Our starting design is a 77-residue minibinder of four helices, set against the antibiotic biosynthesis monooxygenase of Silicimonas algicola.

Target: MTSSFRIDRFKFPAEHRTALLEAVAATHEVLRTQSGFLRDMIAERTHADGRIEVQTMVEWDATADIPAIKARVKEAQRARAFDTAAALASWGAEADLGWWSEVQTPS

Starting design: SLEMSEELEREVMRILREAGFSEERARELLEAMRRVYRRAAERGAKDPRIAVYFFLFLLLQYLGPEAEEAMRKRKKQ

A model of the two together, with the target as the first chain:
């Protein structure tokens, strides 16, 4: 049985660094209480144009019901009262969100 | 100000309810959003409202109401 990873990247103007990092940290506090959570990582880098990029990873146990999570996220997005794309655009932010499967490499 | 306005709180609650969170869970998340707003403001964020909206965005991407409920039920087993 192998883990799943949720790996997100956010690129945004440096002026929003504090607000966006607080939101990421708060999200990960919630995730640490969820069944199947194994570990997380939050990292950042600065681009030559001055924008900040944050990459996050959350590792989930093989017993986590990832397909159910994906289906619920899609449903919530379709039912949304909140235009997430417009919000990201208004902040000058870009997001790349994804679920990844662990790959075992030969030794 | 270090505190969310009543207007922002009402908007957050509306969004959480329309996304399908139970009243009890939406109130718990609102308390978390109050803390996020305050921490962002204390640390000098230019616009602490962005922290609240981005937190809301991330929660909807990770913990849609049905997925959160399923995960919670598994803990009980």
């Amino acid at each position: 049985m192998t883990s799943s990873f949720r790996i997100d990247r956010f690129k945004f103007p440096a002026e929003h660094r504090t607000a966006l990092l607080e939101a990421v940290a708060a999200t990960h506090e919630v995730l640490r209480t969820q069944s199947g959570f194994l570990r997380d990582m939050i990292a950042e880098r600065t681009h030559a144009d001055g924008r900040i990029e944050v990459q996050t990873m959350v590792e989930w146990d093989a017993t986590a019901d990832i397909p159910a999570i994906k289906a619920r996220v899609k449903e919530a997005q379709r039912a949304r009262a909140f235009d997430t794309a417009a919000a990201l655009a208004s902040w000058g932010a870009e997001a790349d969100l994804g679920w990844w499967s662990e790959v075992q490499t030969p030794s | 100000s270090l505190e969310m306005s009543e207007e922002l709180e009402r908007e957050v609650m509306r969004i959480l309810r329309e996304a399908g969170f139970s009243e009890e869970r939406a109130r718990e998340l609102l308390e978390a959003m109050r803390r996020v707003y305050r921490r962002a403001a204390e640390r000098g964020a230019k616009d602490p409202r962005i922290a609240v909206y981005f937190f809301l965005f991330l929660l909807l991407q990770y913990l849609g109401p049905e997925a959160e409920e399923a995960m919670r039920k598994r803990k009980k087993q």

The binder's third helix makes most of the contacts, laying hydrophobic side chains against the target's helices and strands. Its second helix brings arginines to the target's Glu22 and Glu29, and its fourth lies near the target's Ile69. All structures and binding effects here are computed by a model, not measured. Each candidate makes one or more swaps in the parent, the best binder so far.

The binder's Phe54 sits among the target's Phe10, Leu20, Ala23 and Trp91. Following Phe54Ile, how does binding compare with the parent's? It is predicted to be better, and this candidate becomes the parent. Isoleucine keeps the target's Leu20, Ala23 and Trp91 and trades Phe10 for Phe12. A compact, branched side chain may settle more easily into this hydrophobic pocket.

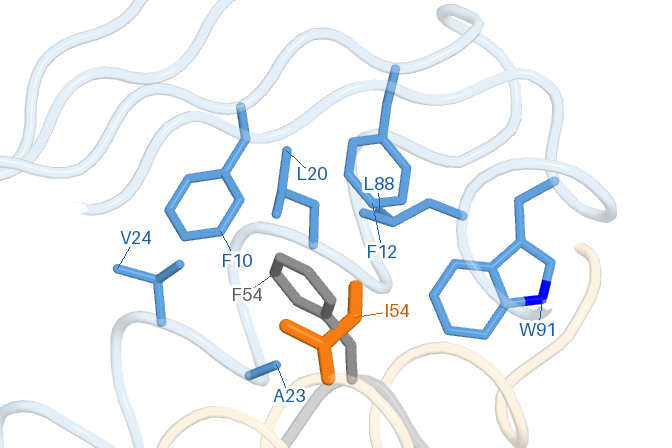
Phe54Ile near the target's Phe10, Phe12, Leu20 and Trp91, with the old side chain gray, the new one orange and target residues blue. Throughout, dashed lines are the polar contacts of just the one model drawn; the text counts only contacts that most of the models share.

Is Gln61Lys, at a residue resting on the target's Leu97, an improvement? No, it is predicted to be on par, and the parent stays. Lysine keeps that contact, reaches the target's Gln77 and Thr84, and makes a backbone hydrogen bond with its Arg6. Either long, polar side chain seems acceptable here.

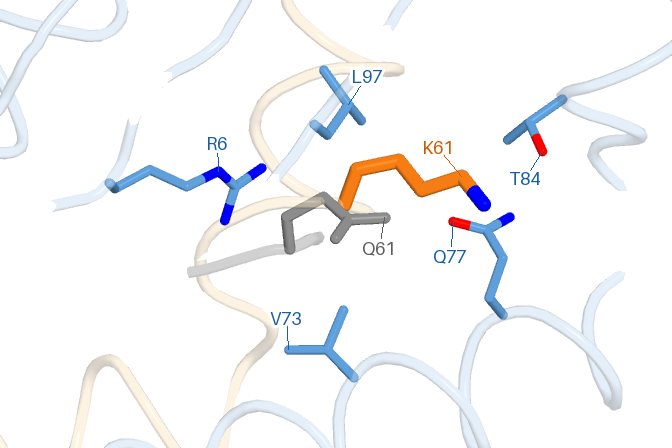
Gln61Lys with the target's Arg6, Gln77, Thr84 and Leu97.

The binder's Ile50 touches the target's His16, Ala19 and Trp91, while Phe57 lies against the target's Phe82, Thr84 and Leu97. Would Ile50Thr/Phe57Glu make a stronger or weaker binder? Far weaker, by prediction. Threonine keeps the same neighbours, and glutamate gains a salt bridge to the target's Arg80 and a hydrogen bond to its Thr84. These probably cannot repay the lost hydrophobic surface, though we cannot divide the blame between the swaps.

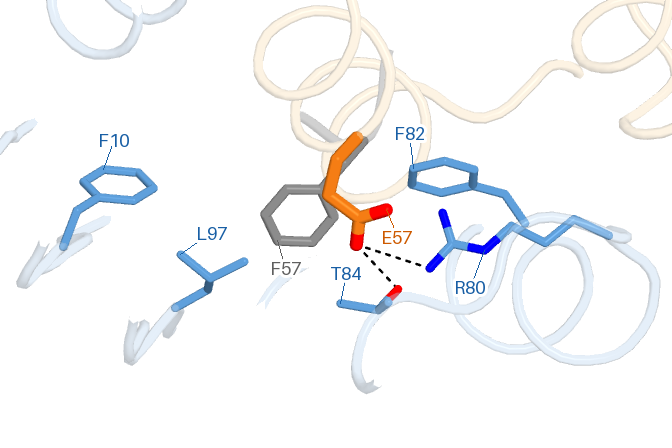
Phe57Glu with the target's Arg80, Phe82, Thr84 and Leu97.

Leu58 of the binder meets the target's Phe10 and Thr27. How does Leu58Phe compare with the parent? Predicted binding is comparable, so we keep leucine. The ring finds the same partners while the binder moves on the target, suggesting that the extra bulk is accommodated without profit.

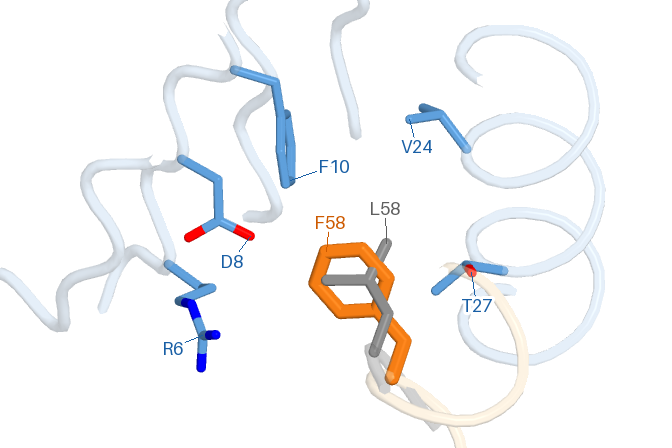
Leu58Phe with the target's Phe10, Val24 and Thr27.

The binder's Glu18 skims the target's Ala79, Arg80 and Ala81, and Ile54 fills the pocket by the target's Phe12, Leu20, Ala23 and Trp91. Does Glu18Ser/Ile54Tyr improve on that? No, it is a large predicted step backward. Serine makes no lasting contact, and tyrosine hydrogen-bonds to the target's His16 but loses Phe12 and Ala23. A bulky ring with a hydroxyl may suit this pocket poorly, although serine could share the cost.

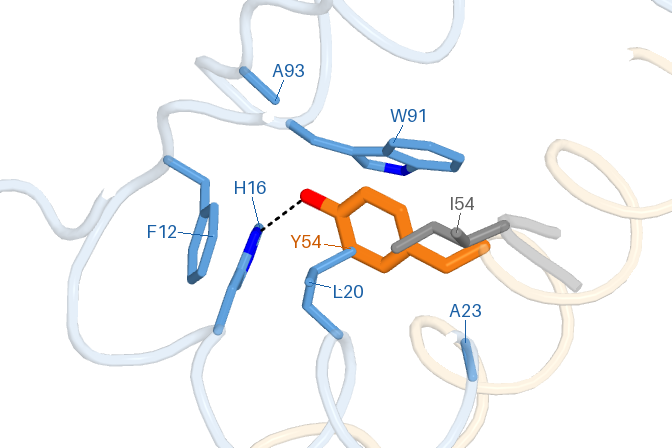
Ile54Tyr with the target's Phe12, His16, Leu20, Ala23 and Trp91.

On the second helix, Val36 brushes the target's Ala26, and Arg43 forms a salt bridge with the target's Glu22. Would you call Val36Glu/Arg43Trp stronger or weaker? It is computed to be much weaker. Tryptophan rests on the target's Thr18, giving up the bridge, while the new glutamate sits close to the target's Glu22. Removing an attraction and adding a repulsion at the same acid is the likely problem.

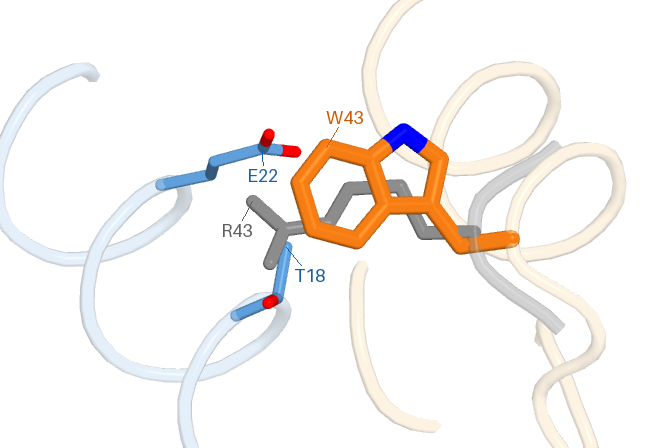
Arg43Trp with the target's Thr18 and Glu22, the old binder overlaid on the new pose.

The binder's Ala32 has no consistent partner, whereas Tyr62 spreads across the target's Arg6, Leu31, Trp60 and Trp99. What happens with Ala32Val/Tyr62Thr? It is predicted to bind better, and both swaps enter the parent. Valine just reaches the target's Ala26, and threonine keeps only the target's Leu31, but the binder's Gln61 gains hydrogen bonds with the target's Arg6 and Gln77. Removing the ring may let the helix seat better, though neither swap is tested alone.

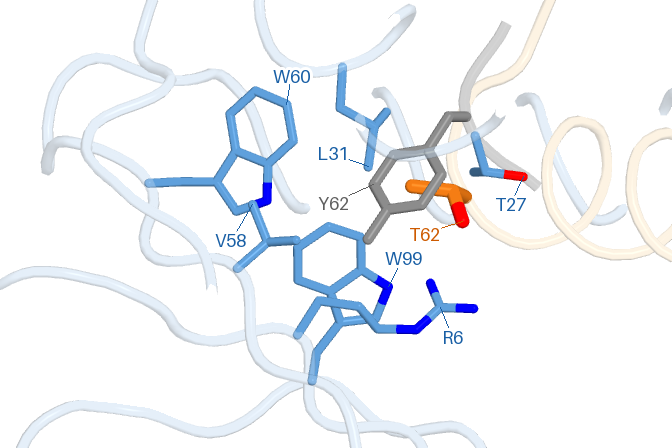
Tyr62Thr with the target's Arg6, Leu31, Trp60 and Trp99.

The binder's Ala19 and Leu29 lightly touch the target's Ala76 and Val30, respectively. Is Ala19Pro/Leu29Tyr an improvement? No, the prediction is level, and neither swap is kept. Proline settles against the target's Ala76 and Ala79, and tyrosine against its Val30. Closer contact at these margins apparently adds little overall.

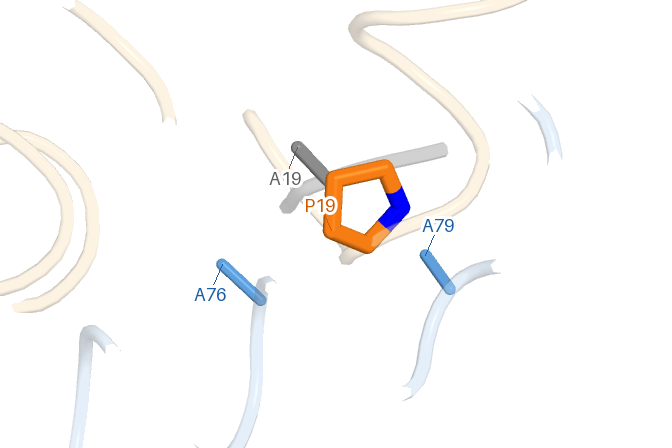
Ala19Pro with the target's Ala76 and Ala79.

Leu59 of the binder grazes the target's Thr27 and Val30, and Glu66 has a salt bridge to the target's Arg72. Is Leu59Lys/Glu66Ile stronger or weaker? Neither; modelled binding is much as before, and the parent stands. Lysine remains on the fringe, while isoleucine meets the target's Ala71 and Glu75, with a backbone hydrogen bond to the latter. These contacts may offset the lost bridge.

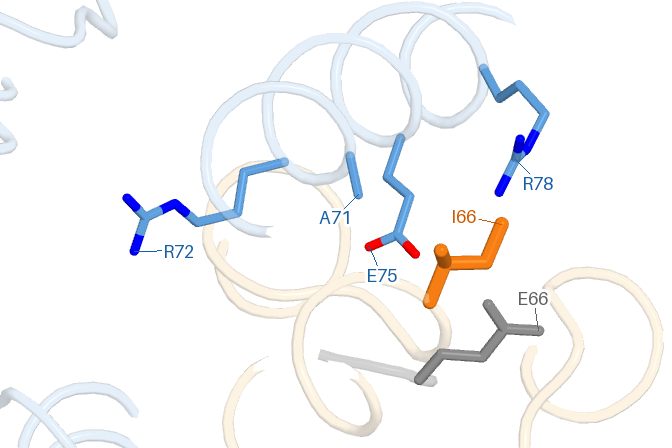
Glu66Ile with the target's Ala71, Arg72 and Glu75.

On the fourth helix, Lys75 lies against the target's Thr33 and Ser35, with a backbone hydrogen bond to the serine. How does Lys75Arg fare? It is expected to bind comparably and is not adopted. Arginine holds no persistent contact, so the lysine's interactions probably contribute little.

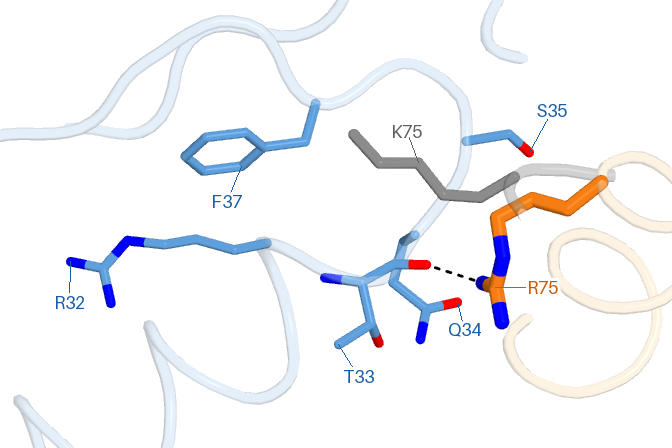
Lys75Arg with the target's Thr33, Gln34 and Ser35.

Return to the binder's Ile50, beside the target's His16, Ala19 and Trp91. Is Ile50Leu an improvement? Yes, a predicted improvement, and it gives us a new parent. Leucine has the same neighbours, so the local contacts do not explain the gain. Its shape may fit better, and farther along, the binder's Pro65 picks up a backbone hydrogen bond with the target's Arg72.

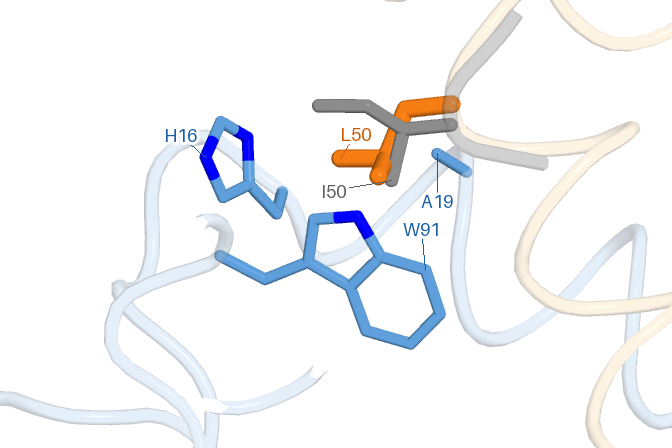
Ile50Leu with the target's His16, Ala19 and Trp91.

The binder's Ala19 now sits just within reach of the target's Ala76, Ala79 and Ala81. Would Ala19Leu be stronger or weaker? Weaker, the prediction says. Leucine presses on the target's Ala81, but the binder's Ile15 loses that residue and the target's Phe82. Since the compact proline was tolerated in its pairing, the longer side chain may be pushing the first helix away.

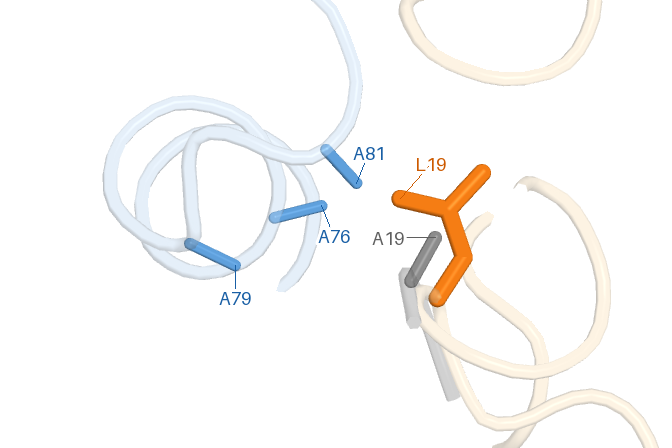
Ala19Leu with the target's Ala76, Ala79 and Ala81.

The binder's Leu50 touches the target's His16, Ala19 and Trp91, and Leu63 touches the target's Leu31 and Gln34. Following Leu50Ile/Leu63Phe, how does binding compare? It is predicted to be worse. Isoleucine keeps the same partners, while phenylalanine loses the target's Gln34. Undoing a favorable swap could account for the decline, so we cannot pin it on the ring.

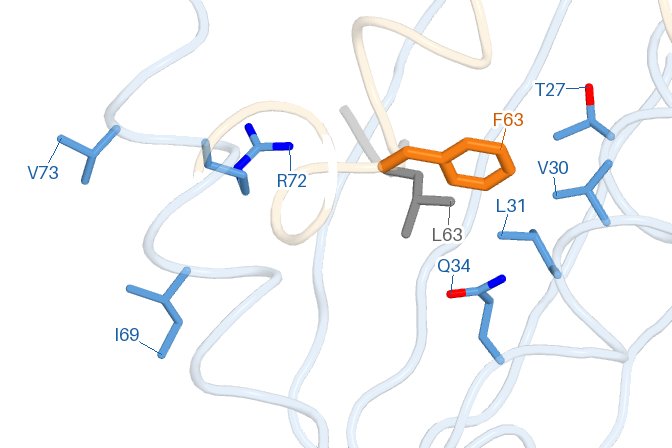
Leu63Phe with the target's Val30, Leu31, Gln34 and Arg72.

Ala67 of the binder leans on the target's Arg72. Does Ala67Lys improve on the parent? No, it is computed to be on par, and alanine stays. Lysine touches the same arginine, perhaps keeping its flexible, charged tip out of the way.

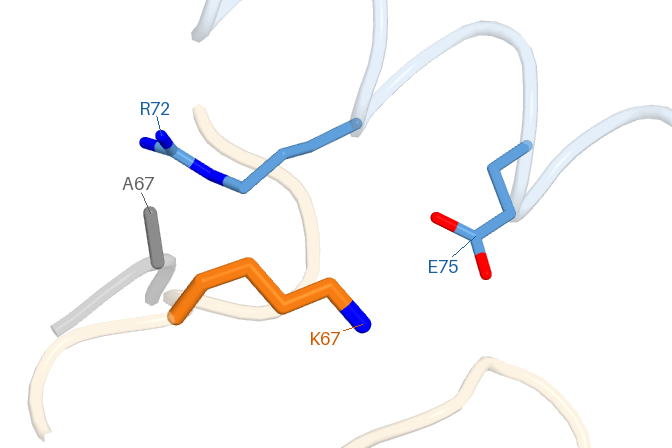
Ala67Lys with the target's Arg72 and Glu75.

The binder's Phe57 contacts the target's Phe82, Thr84 and Trp91, and Leu60 also rests against that Phe82. Is Phe57Tyr/Leu60Ala stronger or weaker? Weaker, in the model. Tyrosine keeps the ring's partners and adds the target's Leu88, but alanine lets go of the target's Phe82, as does the binder's Leu56. Uncovering Phe82 is a plausible cause, though the added hydroxyl may also matter.

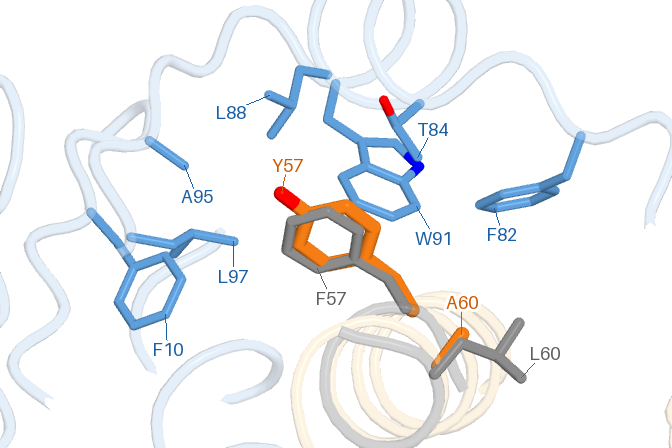
Phe57Tyr/Leu60Ala with the target's Phe82, Thr84, Leu88 and Trp91.

Take the binder's Ala67 again, against the target's Arg72. How does Ala67Gly compare? Predicted binding is about the same, and the parent is unchanged. Glycine makes only faint contact with the arginine. With lysine also neutral, this side chain seems to matter little.

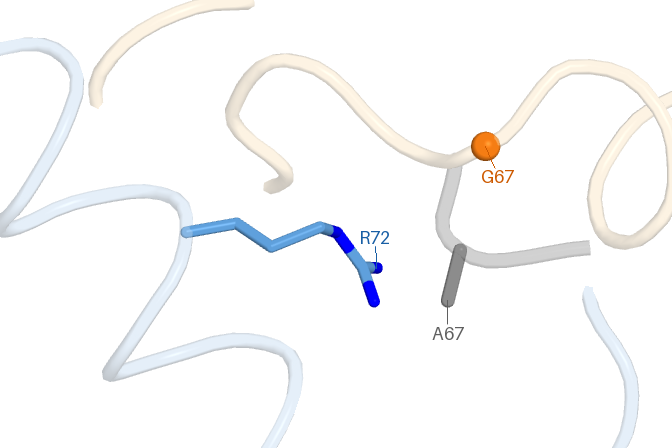
Ala67Gly with the target's Arg72.

The binder's Lys46 has a salt bridge to the target's Glu15, and Phe57 lies against the target's Phe82, Thr84 and Trp91. Is Lys46Arg/Phe57Gln an improvement? No, predicted binding falls sharply. Arginine leaves the bridge for the target's His16, and glutamine retains only the target's Thr84, with a hydrogen bond. As with glutamate, losing the ring at 57 is a likely cause, but in both cases another swap comes along.

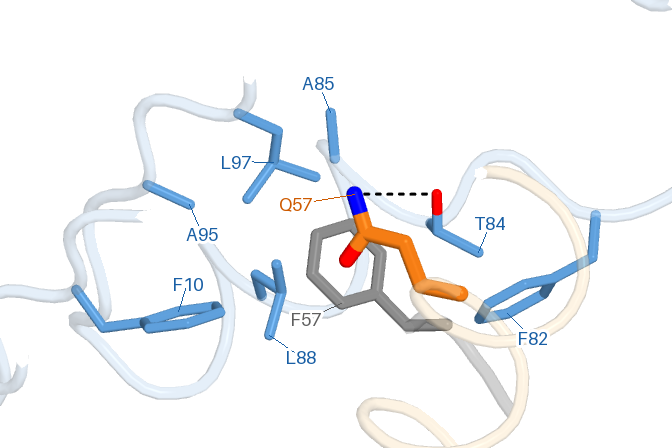
Phe57Gln with the target's Phe82, Thr84, Leu88 and Leu97.

The binder's Ile54 nestles among the target's Phe12, Ala19, Leu20, Ala23 and Trp91, with Phe57 sharing that tryptophan. Would Ile54Phe/Phe57Trp be stronger or weaker? Neither; it is predicted to match the parent, which we keep. Phenylalanine trades the target's Ala23 for His16, and the new tryptophan extends to the target's Phe10, Leu88, Ala95 and Leu97, while the binder's Leu50 loses the target's Ala19 and Trp91. Wider contact at 57 may offset the return to a less favored residue at 54.

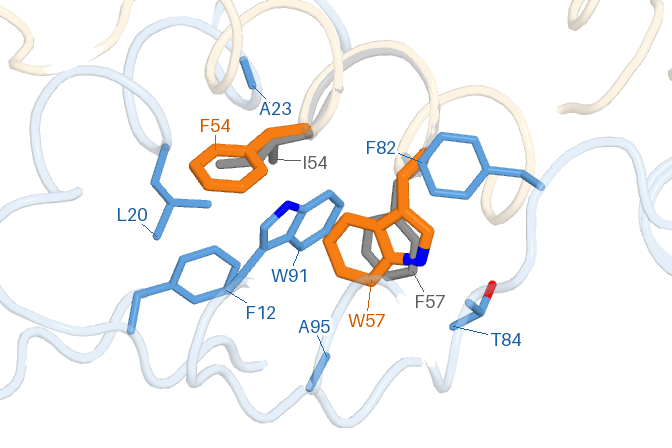
Ile54Phe/Phe57Trp with the target's Phe12, Leu20, Phe82, Trp91 and Ala95.

Arg39 of the binder forms a salt bridge with the target's Glu22, and Gly64, in a loop, skims the target's Arg72 and Val73. What follows from Arg39Asn/Gly64Phe? The candidate is predicted to bind worse. Asparagine hardly reaches the acid, and although phenylalanine lies against both of glycine's neighbours, the binder's Pro65 loses its hydrogen bond with the target's Arg72. The missing charge, a disturbed loop, or both could be responsible.

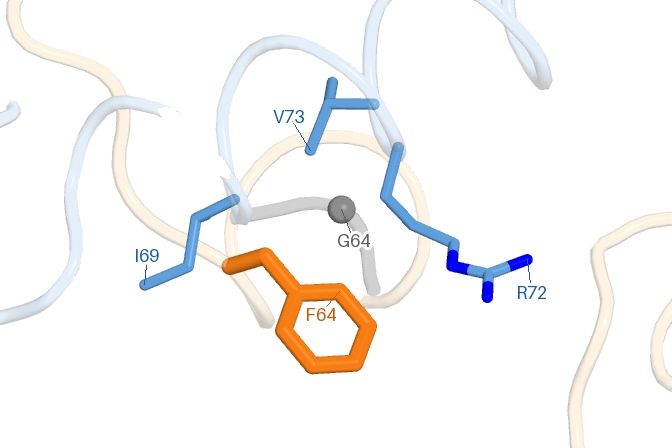
Gly64Phe with the target's Ile69, Arg72 and Val73, the old binder overlaid on the new pose.

The best design overall therefore carries Ala32Val/Ile50Leu/Phe54Ile/Tyr62Thr. It is predicted to bind far better than the start, with a confidently modelled interface.

Final design: SLEMSEELEREVMRILREAGFSEERARELLEVMRRVYRRAAERGAKDPRLAVYIFLFLLLQTLGPEAEEAMRKRKKQ

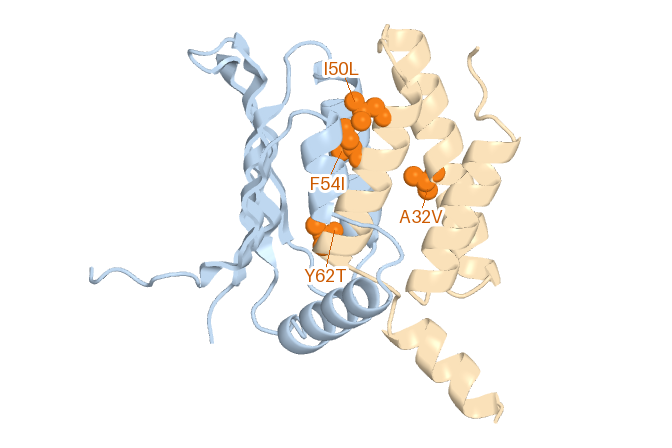
The final complex, with the target pale blue, the binder pale orange and side chains that differ from the start as orange spheres.

So what does this target want? The predictions favor a well-fitted hydrophobic face on the binder's third helix: leucine at 50 and isoleucine at 54 around the target's Trp91, an aromatic ring at 57 and leucine at 60 against its Phe82, and leucine or phenylalanine at 58 by its Phe10. The binder's Phe55 and Leu63 extend that face, though the former is never varied. Position 61 accepts glutamine or lysine, and a small threonine at 62 is favored in company with valine at 32.

Around this core, the predictions favor keeping the binder's Arg39 and Arg43 beside the target's Glu22, and Lys46 beside its Glu15, while binder positions 67 and 75 appear forgiving. They argue against leucine at binder position 19 and, on evidence from paired swaps, against tyrosine at 54, glutamate or glutamine at 57, and an acid facing the target's Glu22. Added contacts alone are a poor guide to predicted binding here, and how the hydrophobic side chains fit appears to matter more.